The target is a MORN repeat-containing protein from Marseilleviridae.

Target sequence: MQKYLGTKEKFIFLSCIDTKDYEEEKARMAQQKHETFPEGKRVYFVLPNGDFHGKVSCFWLDGTKSSECIFVDGKKHGLEKTWDNRGQLLSETNWRRGKKHGQEIFWRDSRIKSFGHWKDGKKHGEHVHIFFELAIQKIFYDEGKVLKEIIL

Starting minibinder sequence: MKELSPEEQDELLDSIEKILRNSPKEAVEDFKKDASADFSKFEKQGNSFLAEFKKRELEVIDRVLEEK

Co-folded model of the target and the binder:
């Protein structure tokens, strides 16, 4: 015979756990999964409800990493990195609750190509683009609106 | 483009410094190679404005490399 005696205890337990402890318990519930594609593979974690929660890593066919990102409750949160198939860093993007927030840097062939700042999915602060052979464009934004541009 | 004010030049160099400080050392070293080539090119062409800007840029690059 099983009695549903745990309902009050689960409810009281959840109400006594601060947000940090709750997030740690949720992370323990996530299951690791693997997917294989013609161009590579992905290793990720999902909650019982199907949402990504934890590190998602993608790999090229030769097993070197192609991308890495953190998800919290199905949304990107934290640093995302990507690499080309020679192991060279292509980008770093910061996310907060599924929106770009913080610095974003792009490279091509190990050369710096652009740098920008984001606030809740909108460009904010300086965005700098470096073009081959001398041209540099700097744009200042206030939450998506262009304030100023400098071109060299 | 040759009409950038000293203040605009300073702002651009400050931005370059920030991106370099947030980049891997090898990317900064590659940036230095490009800037050095540009400096030599502008000197040979007689473009003193752009040559002087690249000289200042190289000073920024070297300062960043010392800290990495």
């Amino acid at each position: 015979m099983q009695k549903y005696l745990g309902t009050k205890e689960k409810f009281i337990f959840l109400s006594c756990i601060d947000t940090k402890d709750y997030e740690e318990e949720k992370a323990r519930m996530a299951q690791q999964k693997h997917e294989t594609f013609p161009e590579g593979k992905r290793v990720y974690f999902v909650l019982p409800n199907g949402d990504f929660h934890g590190k998602v890593s993608c790999f090229w066919l030769d097993g070197t990493k192609s991308s890495e990102c953190i998800f919290v409750d199905g949304k990107k949160h934290g640093l995302e990195k990507t690499w080309d198939n020679r192991g060279q860093l292509l980008s770093e993007t910061n996310w907060r609750r599924g929106k770009k927030h913080g610095q974003e840097i792009f490279w091509r062939d190990s050369r710096i190509k652009s740098f920008g700042h984001w606030k809740d999915g909108k460009k904010h602060g300086e965005h700098v683009h470096i073009f081959f052979e001398l041209a540099i464009q700097k744009i200042f934004y206030d939450e998506g609106k262009v304030l100023k541009e400098i071109i060299l | 483009m040759k009409e950038l004010s000293p203040e605009e030049q300073d702002e651009l160099l400050d931005s370059i410094e920030k991106i370099l400080r947030n980049s891997p050392k090898e990317a900064v070293e590659d940036f230095k190679k490009d800037a050095s080539a540009d400096f030599s090119k502008f000197e040979k062409q007689g473009n003193s404005f752009l040559a002087e800007f690249k000289k200042r840029e190289l000073e920024v690059i070297d300062r960043v490399l010392e800290e990495k």

All structures and binding outcomes here are predictions from a computer model's assessment of the interface, not measurements.

## Round 1: Ser15 and Ser23

With S15D/S23L in the binder, computed binding goes down. Ser15, in helix 1, hydrogen bonds to the target's Glu126 and Lys138, while Ser23, in the following loop, rests against target Ile112. Aspartate may be repelled by Glu126, but the variant cannot be placed reliably and either mutation could be responsible. The starting design remains the baseline.

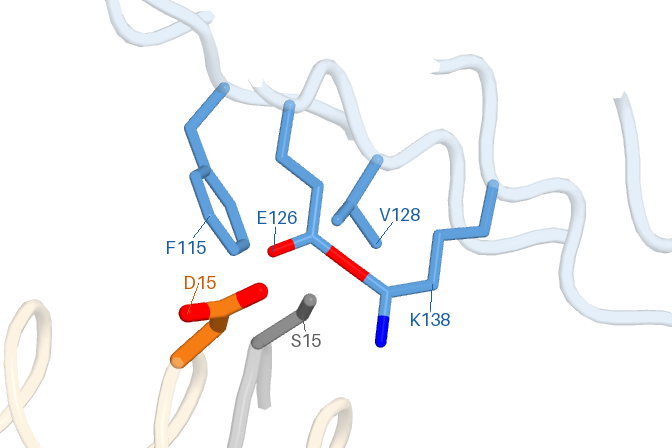
S15D near target Glu126 and Lys138, with the old side chain gray, the new one orange and target residues blue. Only one of the repeated predictions is pictured each time, with dashes for its possible hydrogen bonds; the text follows the consensus of the predictions, so the two can differ.

## Round 2: Ser15 and Asp30

S15R/D30E lowers computed binding. Asp30, in helix 2, only grazes target Ser110 and Arg111, and glutamate keeps its charge. Arginine replaces the small, hydrogen-bonding Ser15 and might crowd or repel target Lys138, though the variant's contacts are uncertain.

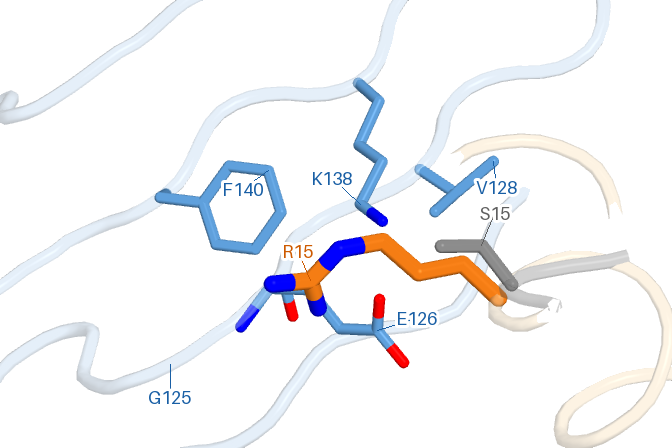
S15R overlaid on the baseline pose, near target Glu126, Lys138 and Phe140.

## Round 3: Leu12

Computed binding falls with L12P. In the baseline, Leu12 packs from helix 1 against target Ile136, Lys138 and Leu152. No dependable complex emerges for the variant, but proline lacks both leucine's reach and a backbone NH, so it probably costs packing and distorts the helix.

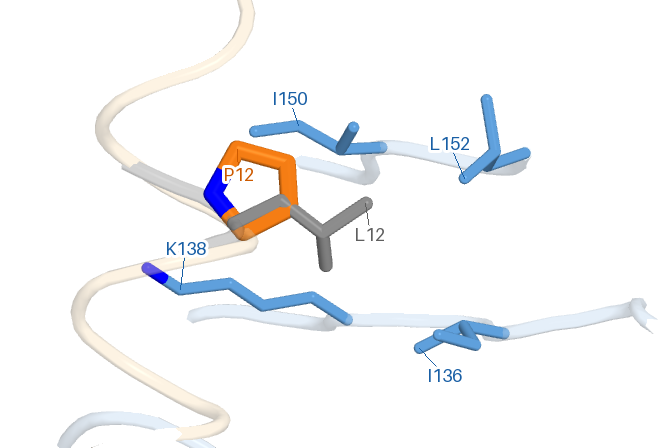
L12P overlaid on the baseline pose, among target Ile136, Lys138, Ile150 and Leu152.

## Round 4: Ser15 and Lys18

The helix 1 pair S15T/K18H sends computed binding down. Both original residues engage target Glu126, Ser15 by a hydrogen bond and Lys18 by a salt bridge. Threonine keeps a hydroxyl but suits helices poorly, and histidine is shorter than lysine and mostly neutral. Either could disturb this polar patch, although the new arrangement is unresolved.

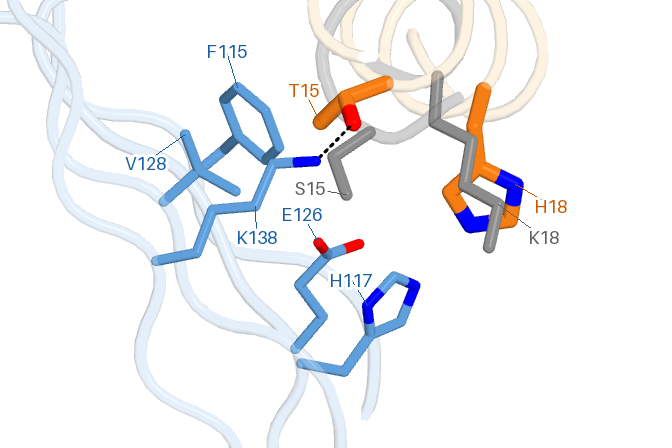
S15T/K18H beside target Phe115, His117, Glu126 and Lys138.

## Round 5: Lys18, Phe42 and Phe53

K18G/F42H/F53W changes all three helices, and computed binding goes down. Glycine cannot keep Lys18's salt bridge to target Glu126. Phe42 and Phe53 lie against target Leu134 and Leu152, respectively, where a more polar or larger ring might fit less well. Without a trustworthy pose, these remain possibilities.

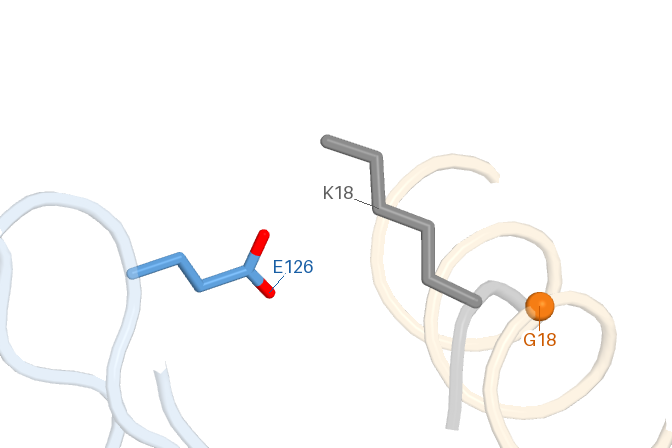
K18G beside target Glu126.

## Round 6: Leu4, Glu11 and Phe49

Under L4K/E11Q/F49E, computed binding drops. Leu4, in the opening loop, covers target Ile150 and Leu152, and Phe49, in helix 3, also meets Leu152. Charges are probably unwelcome on that hydrophobic surface, and glutamine gives up Glu11's salt bridge to target Lys148. How the variant sits is unclear.

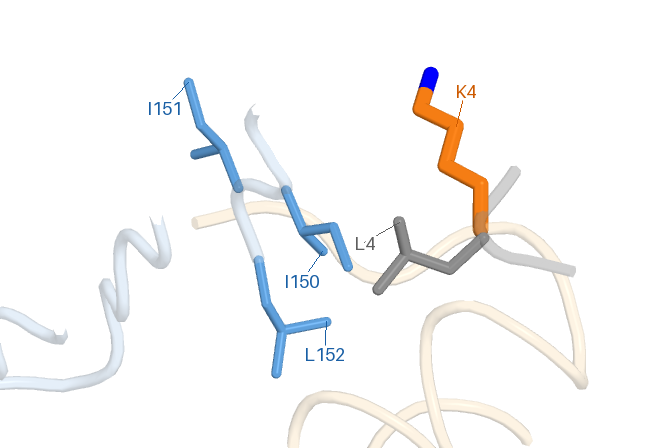
L4K overlaid on the baseline pose, near target Ile150, Ile151 and Leu152.

## Round 7: Glu11

E11Y alone takes computed binding down. Glu11, in helix 1, pairs with target Lys148, touches Ile150 and has a backbone hydrogen bond with Lys138. Tyrosine's placement is uncertain, but losing the negative charge or adding a bulky ring between these target lysines could explain the drop.

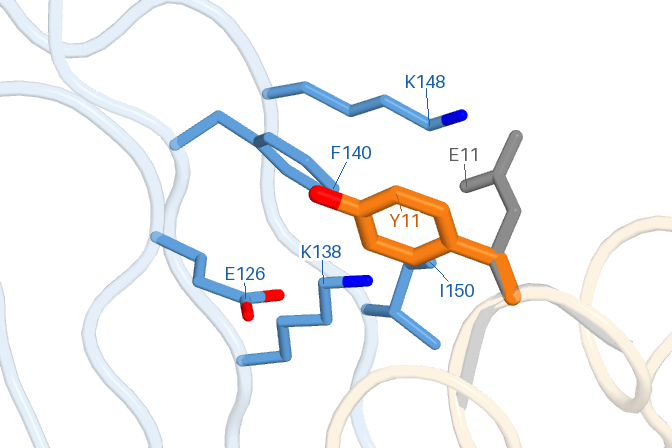
E11Y overlaid on the baseline pose, near target Lys138, Lys148 and Ile150.

## Round 8: Leu12 and Phe49

With L12T/F49L, computed binding declines. Both original side chains contact target Leu152, and Leu12 also reaches Ile136 and Lys138. The smaller replacements plausibly cover these target strands less fully, though the model settles on no clear arrangement.

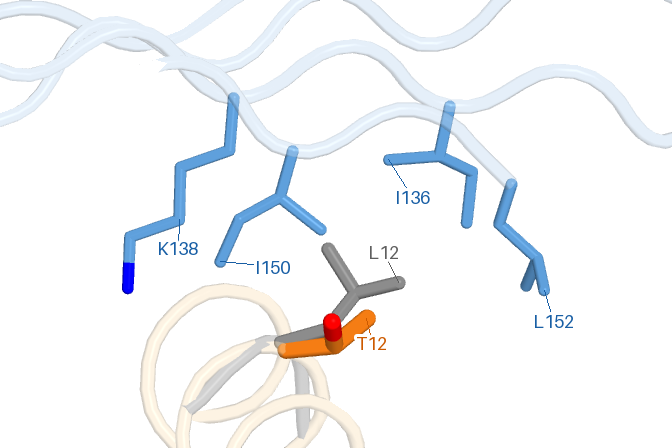
L12T overlaid on the baseline pose, near target Ile136, Lys138 and Leu152.

## Round 9: Glu26 and Asp38

For E26Q/D38I, both in helix 2, computed binding goes up. Position 26 has no lasting target contact before or after. Asp38 touches target Leu134, whereas Ile38 reaches Glu133 as well, so removing a negative charge near that glutamate may help. The two mutations are not tested apart, however.

Elsewhere, binder Ser23 gains packing and a hydrogen bond with target Trp107, while target Lys138 loses its backbone hydrogen bond with Glu11 and its packing with Ser15. This variant becomes the baseline.

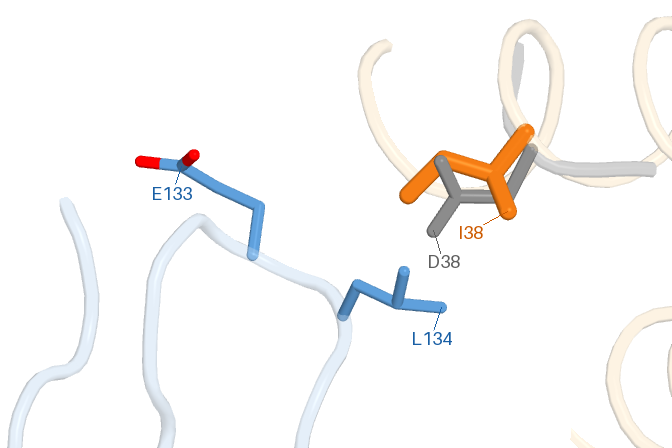
D38I beside target Glu133 and Leu134.

## Round 10: Glu8, Ser15 and Ser23

E8Y/S15H/S23W drives computed binding far down. Glu8, in helix 1, leans on target Ile150, Ser15 hydrogen bonds to target Glu126 and Lys138, and Ser23 to target Trp107. Rings may not fit where the serines sit, but there is no reliable structure to confirm it.

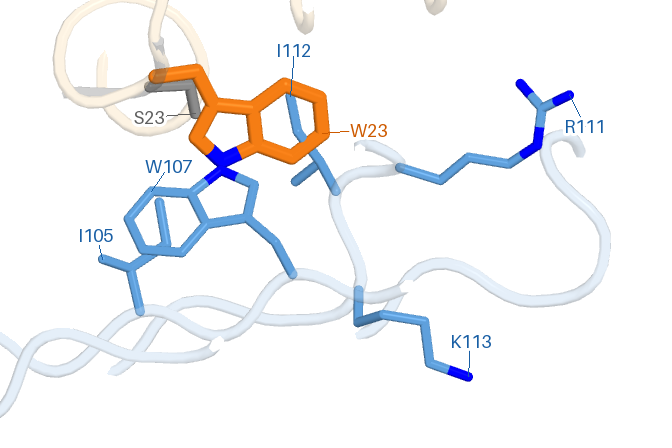
S23W overlaid on the baseline pose, near target Ile105, Trp107 and Ile112.

## Round 11: Ile16 and Lys54

Computed binding falls steeply with I16Y/K54Y. Ile16, in helix 1, packs against target Ile136, while Lys54, in helix 3, just brushes target Glu133 and Leu134. The variant's position is poorly defined. Crowding at 16 and loss of a positive charge near Glu133 are both plausible causes.

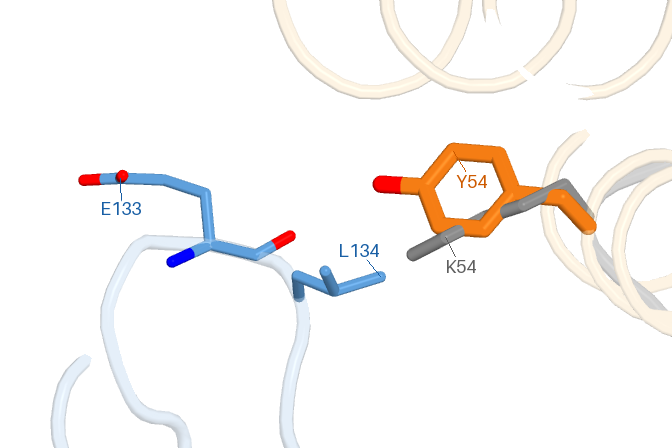
K54Y overlaid on the baseline pose, near target Glu133 and Leu134.

## Round 12: Leu12, Asn22 and Leu50

L12M/N22Q/L50K brings computed binding down. Met12 keeps leucine's contacts with target Lys138 and Ile150 and adds Ile136, while position 22, in helix 1, stays marginal. In helix 3, Leu50 packs against target Leu152, but Lys50 hardly reaches it.

That lost hydrophobic contact may matter, although others shift too. For example, binder Ile16 leaves target Ile136, and binder Glu11 trades packing on Ile150 for its backbone hydrogen bond with Lys138.

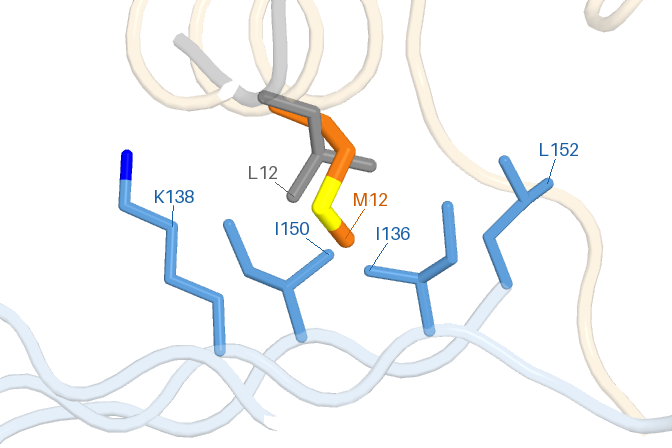
L12M among target Ile136, Lys138, Ile150 and Leu152.

## Round 13: Phe42

F42Y leaves computed binding about the same. Phe42, in helix 2, touches target Leu134, whereas Tyr42 makes no consistent target contact. This suggests that the contact contributes little. The baseline keeps phenylalanine.

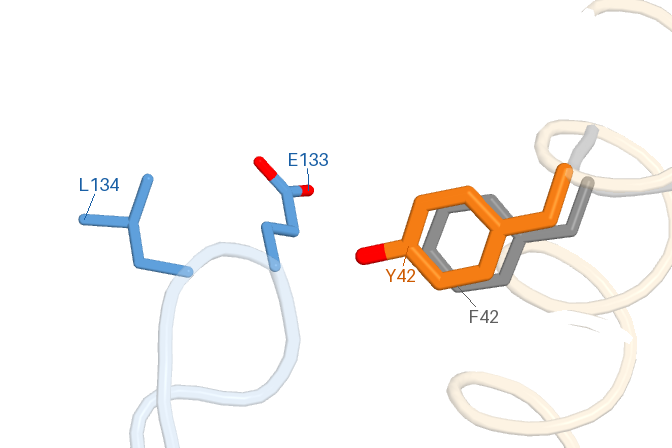
F42Y near target Glu133 and Leu134.

## Round 14: Gln26

With Q26K, computed binding is essentially unchanged. Gln26 has no stable partner on the target, and Lys26 merely skims target Ser110, as might be expected of a peripheral position. Binder Lys18 and Ile19 lose packing with target Phe115 and Val128, respectively, at no evident net cost. Gln26 stays.

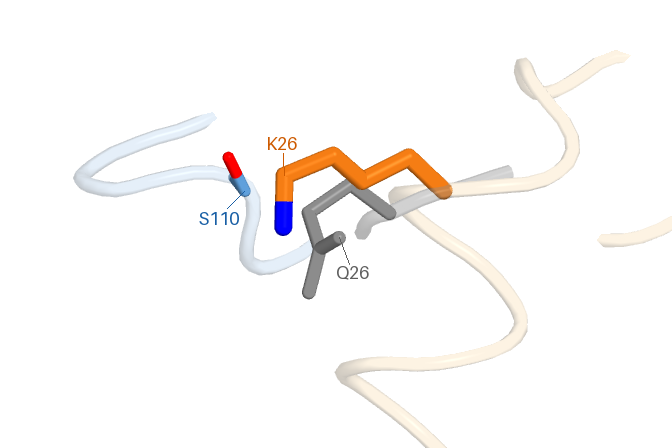
Q26K near target Ser110.

## Round 15: Asp30

D30N sends computed binding sharply up. Asp30 sits at the edge of contact with target Asp109 and Ser110, whereas Asn30 hydrogen bonds to the Ser110 backbone. Asparagine is similar in size, but it can donate a hydrogen bond and carries no charge to repel Asp109, which likely explains the gain.

Binder Leu12 also shifts from target Ile150 to Ile136, which binder Ile16 leaves. Since D30N is the only mutation, it earns the credit and joins the baseline.

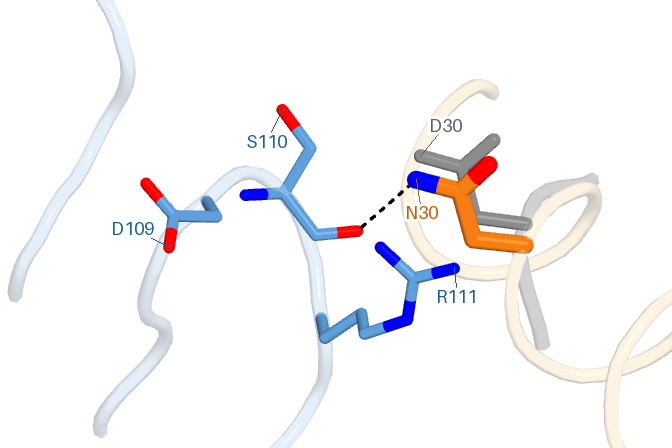
D30N beside target Asp109, Ser110 and Arg111.

## Round 16: Ser23, Gln26 and Asp34

After S23L/Q26K/D34K, computed binding goes down a long way. Leucine cannot keep Ser23's hydrogen bond to target Trp107. Asp34, in helix 2, lies near the like-charged target Glu133 but forms a salt bridge with target Arg111, which lysine would repel. No firm pose results, but Q26K alone made little difference, so suspicion falls on the other two mutations.

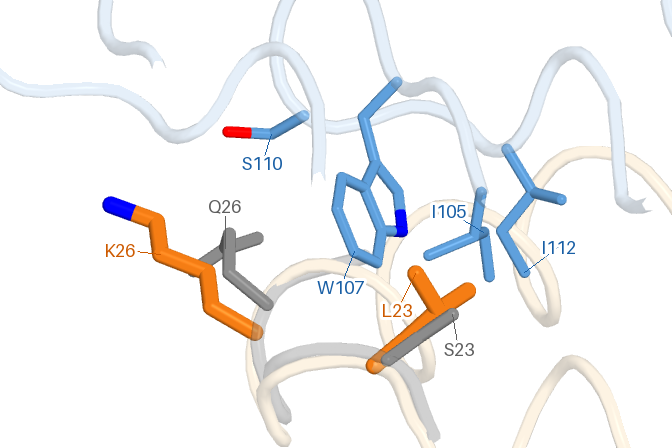
S23L/Q26K overlaid on the baseline pose, near target Trp107, Ser110 and Ile112.

## Round 17: Pro24, Phe49 and Phe53

P24K/F49Y/F53L produces a large drop in computed binding. The loop residue Pro24 nestles against target Leu89 and Trp107. Phe53 packs against target Leu152, which Phe49 now only grazes. Lysine may loosen the loop and leucine may cover Leu152 less well, but the variant's geometry is too uncertain to tell.

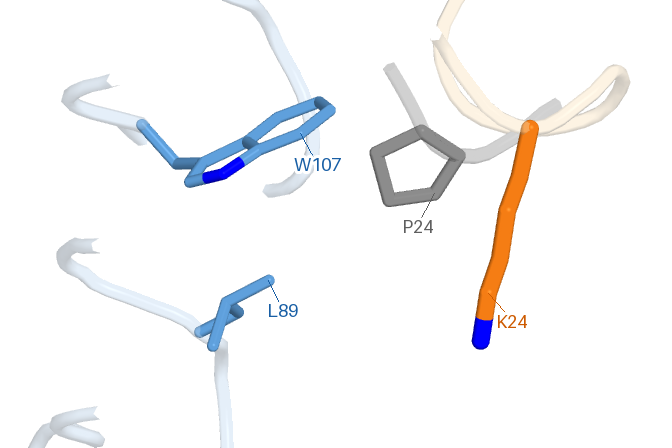
P24K beside target Leu89 and Trp107.

## Round 18: Met1, Ser5 and Ile38

Computed binding rises with M1S/S5P/I38Q. In the opening loop, Ser1 gives up Met1's contact with target Leu152, and position 5 still has no steady partner. Gln38 touches target Leu134 as Ile38 does, suggesting that this position need not be hydrophobic.

Binder Phe49 regains its packing on target Leu152, and binder Leu12 moves from Ile136 and Leu152 to Ile150. These contacts do not clearly explain the gain. All three mutations are carried forward.

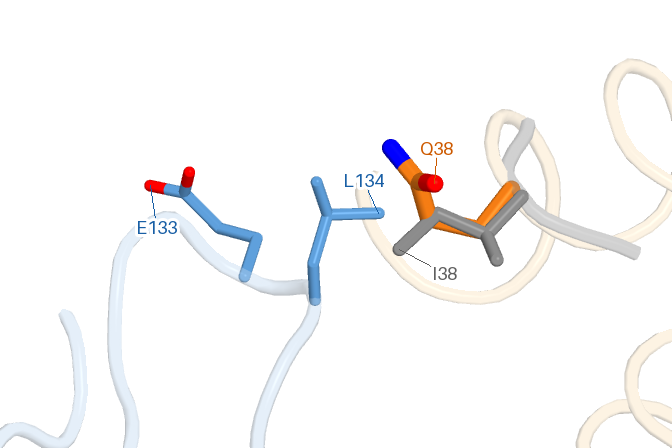
I38Q beside target Glu133 and Leu134.

## What the predictions favor

The best design overall comes from round 18. It carries M1S/S5P/E26Q/D30N/D38Q relative to the start, and its computed binding is far higher.

Final sequence: SKELPPEEQDELLDSIEKILRNSPKQAVENFKKDASAQFSKFEKQGNSFLAEFKKRELEVIDRVLEEK

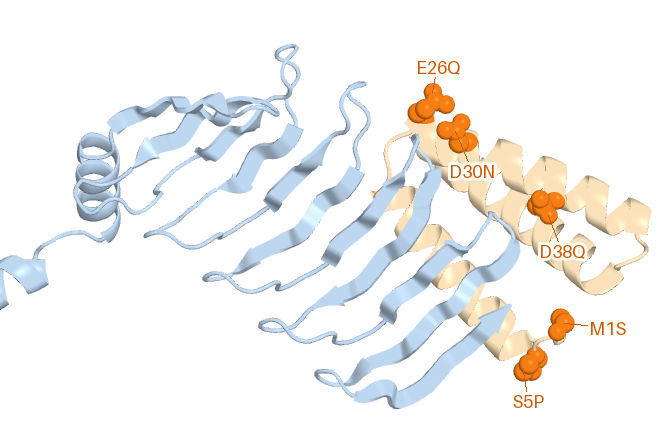
The whole final complex, with the target pale blue, the binder pale orange and side chains that differ from the start as orange spheres.

The predictions favor hydrophobic cover for the target's strands. Binder Leu4, Leu12, Phe49, Leu50 and Phe53 gather around target Ile150 and Leu152. Binder Ile16, Ile19 and Phe31 cover the surface that includes target Ile112, Phe115, Ile130 and Ile136, and binder Pro24 meets target Leu89 and Trp107.

Polar positions appear to need a close match of size and charge. Small serines at binder positions 15 and 23 hydrogen bond to target Glu126 and Lys138, and to Trp107, respectively, while binder Asn22 bonds to target Gln103. Binder Glu11, Lys18 and Asp34 complement target Lys148, Glu126 and Arg111. Neutral side chains are favored facing the target's acidic loop residues: most clearly asparagine at 30, near Asp109, and more tentatively glutamine or isoleucine at 38, near Glu133. Binder positions 26 and 42 tolerate the single mutations tried.

The predictions argue against proline at 12 and tyrosine at 11. With less certainty, because those mutations come in groups, they also discourage enlarging Ser15 or Ser23, breaking the salt bridges, and putting charged or smaller side chains in place of the leucines and phenylalanines around target Leu152.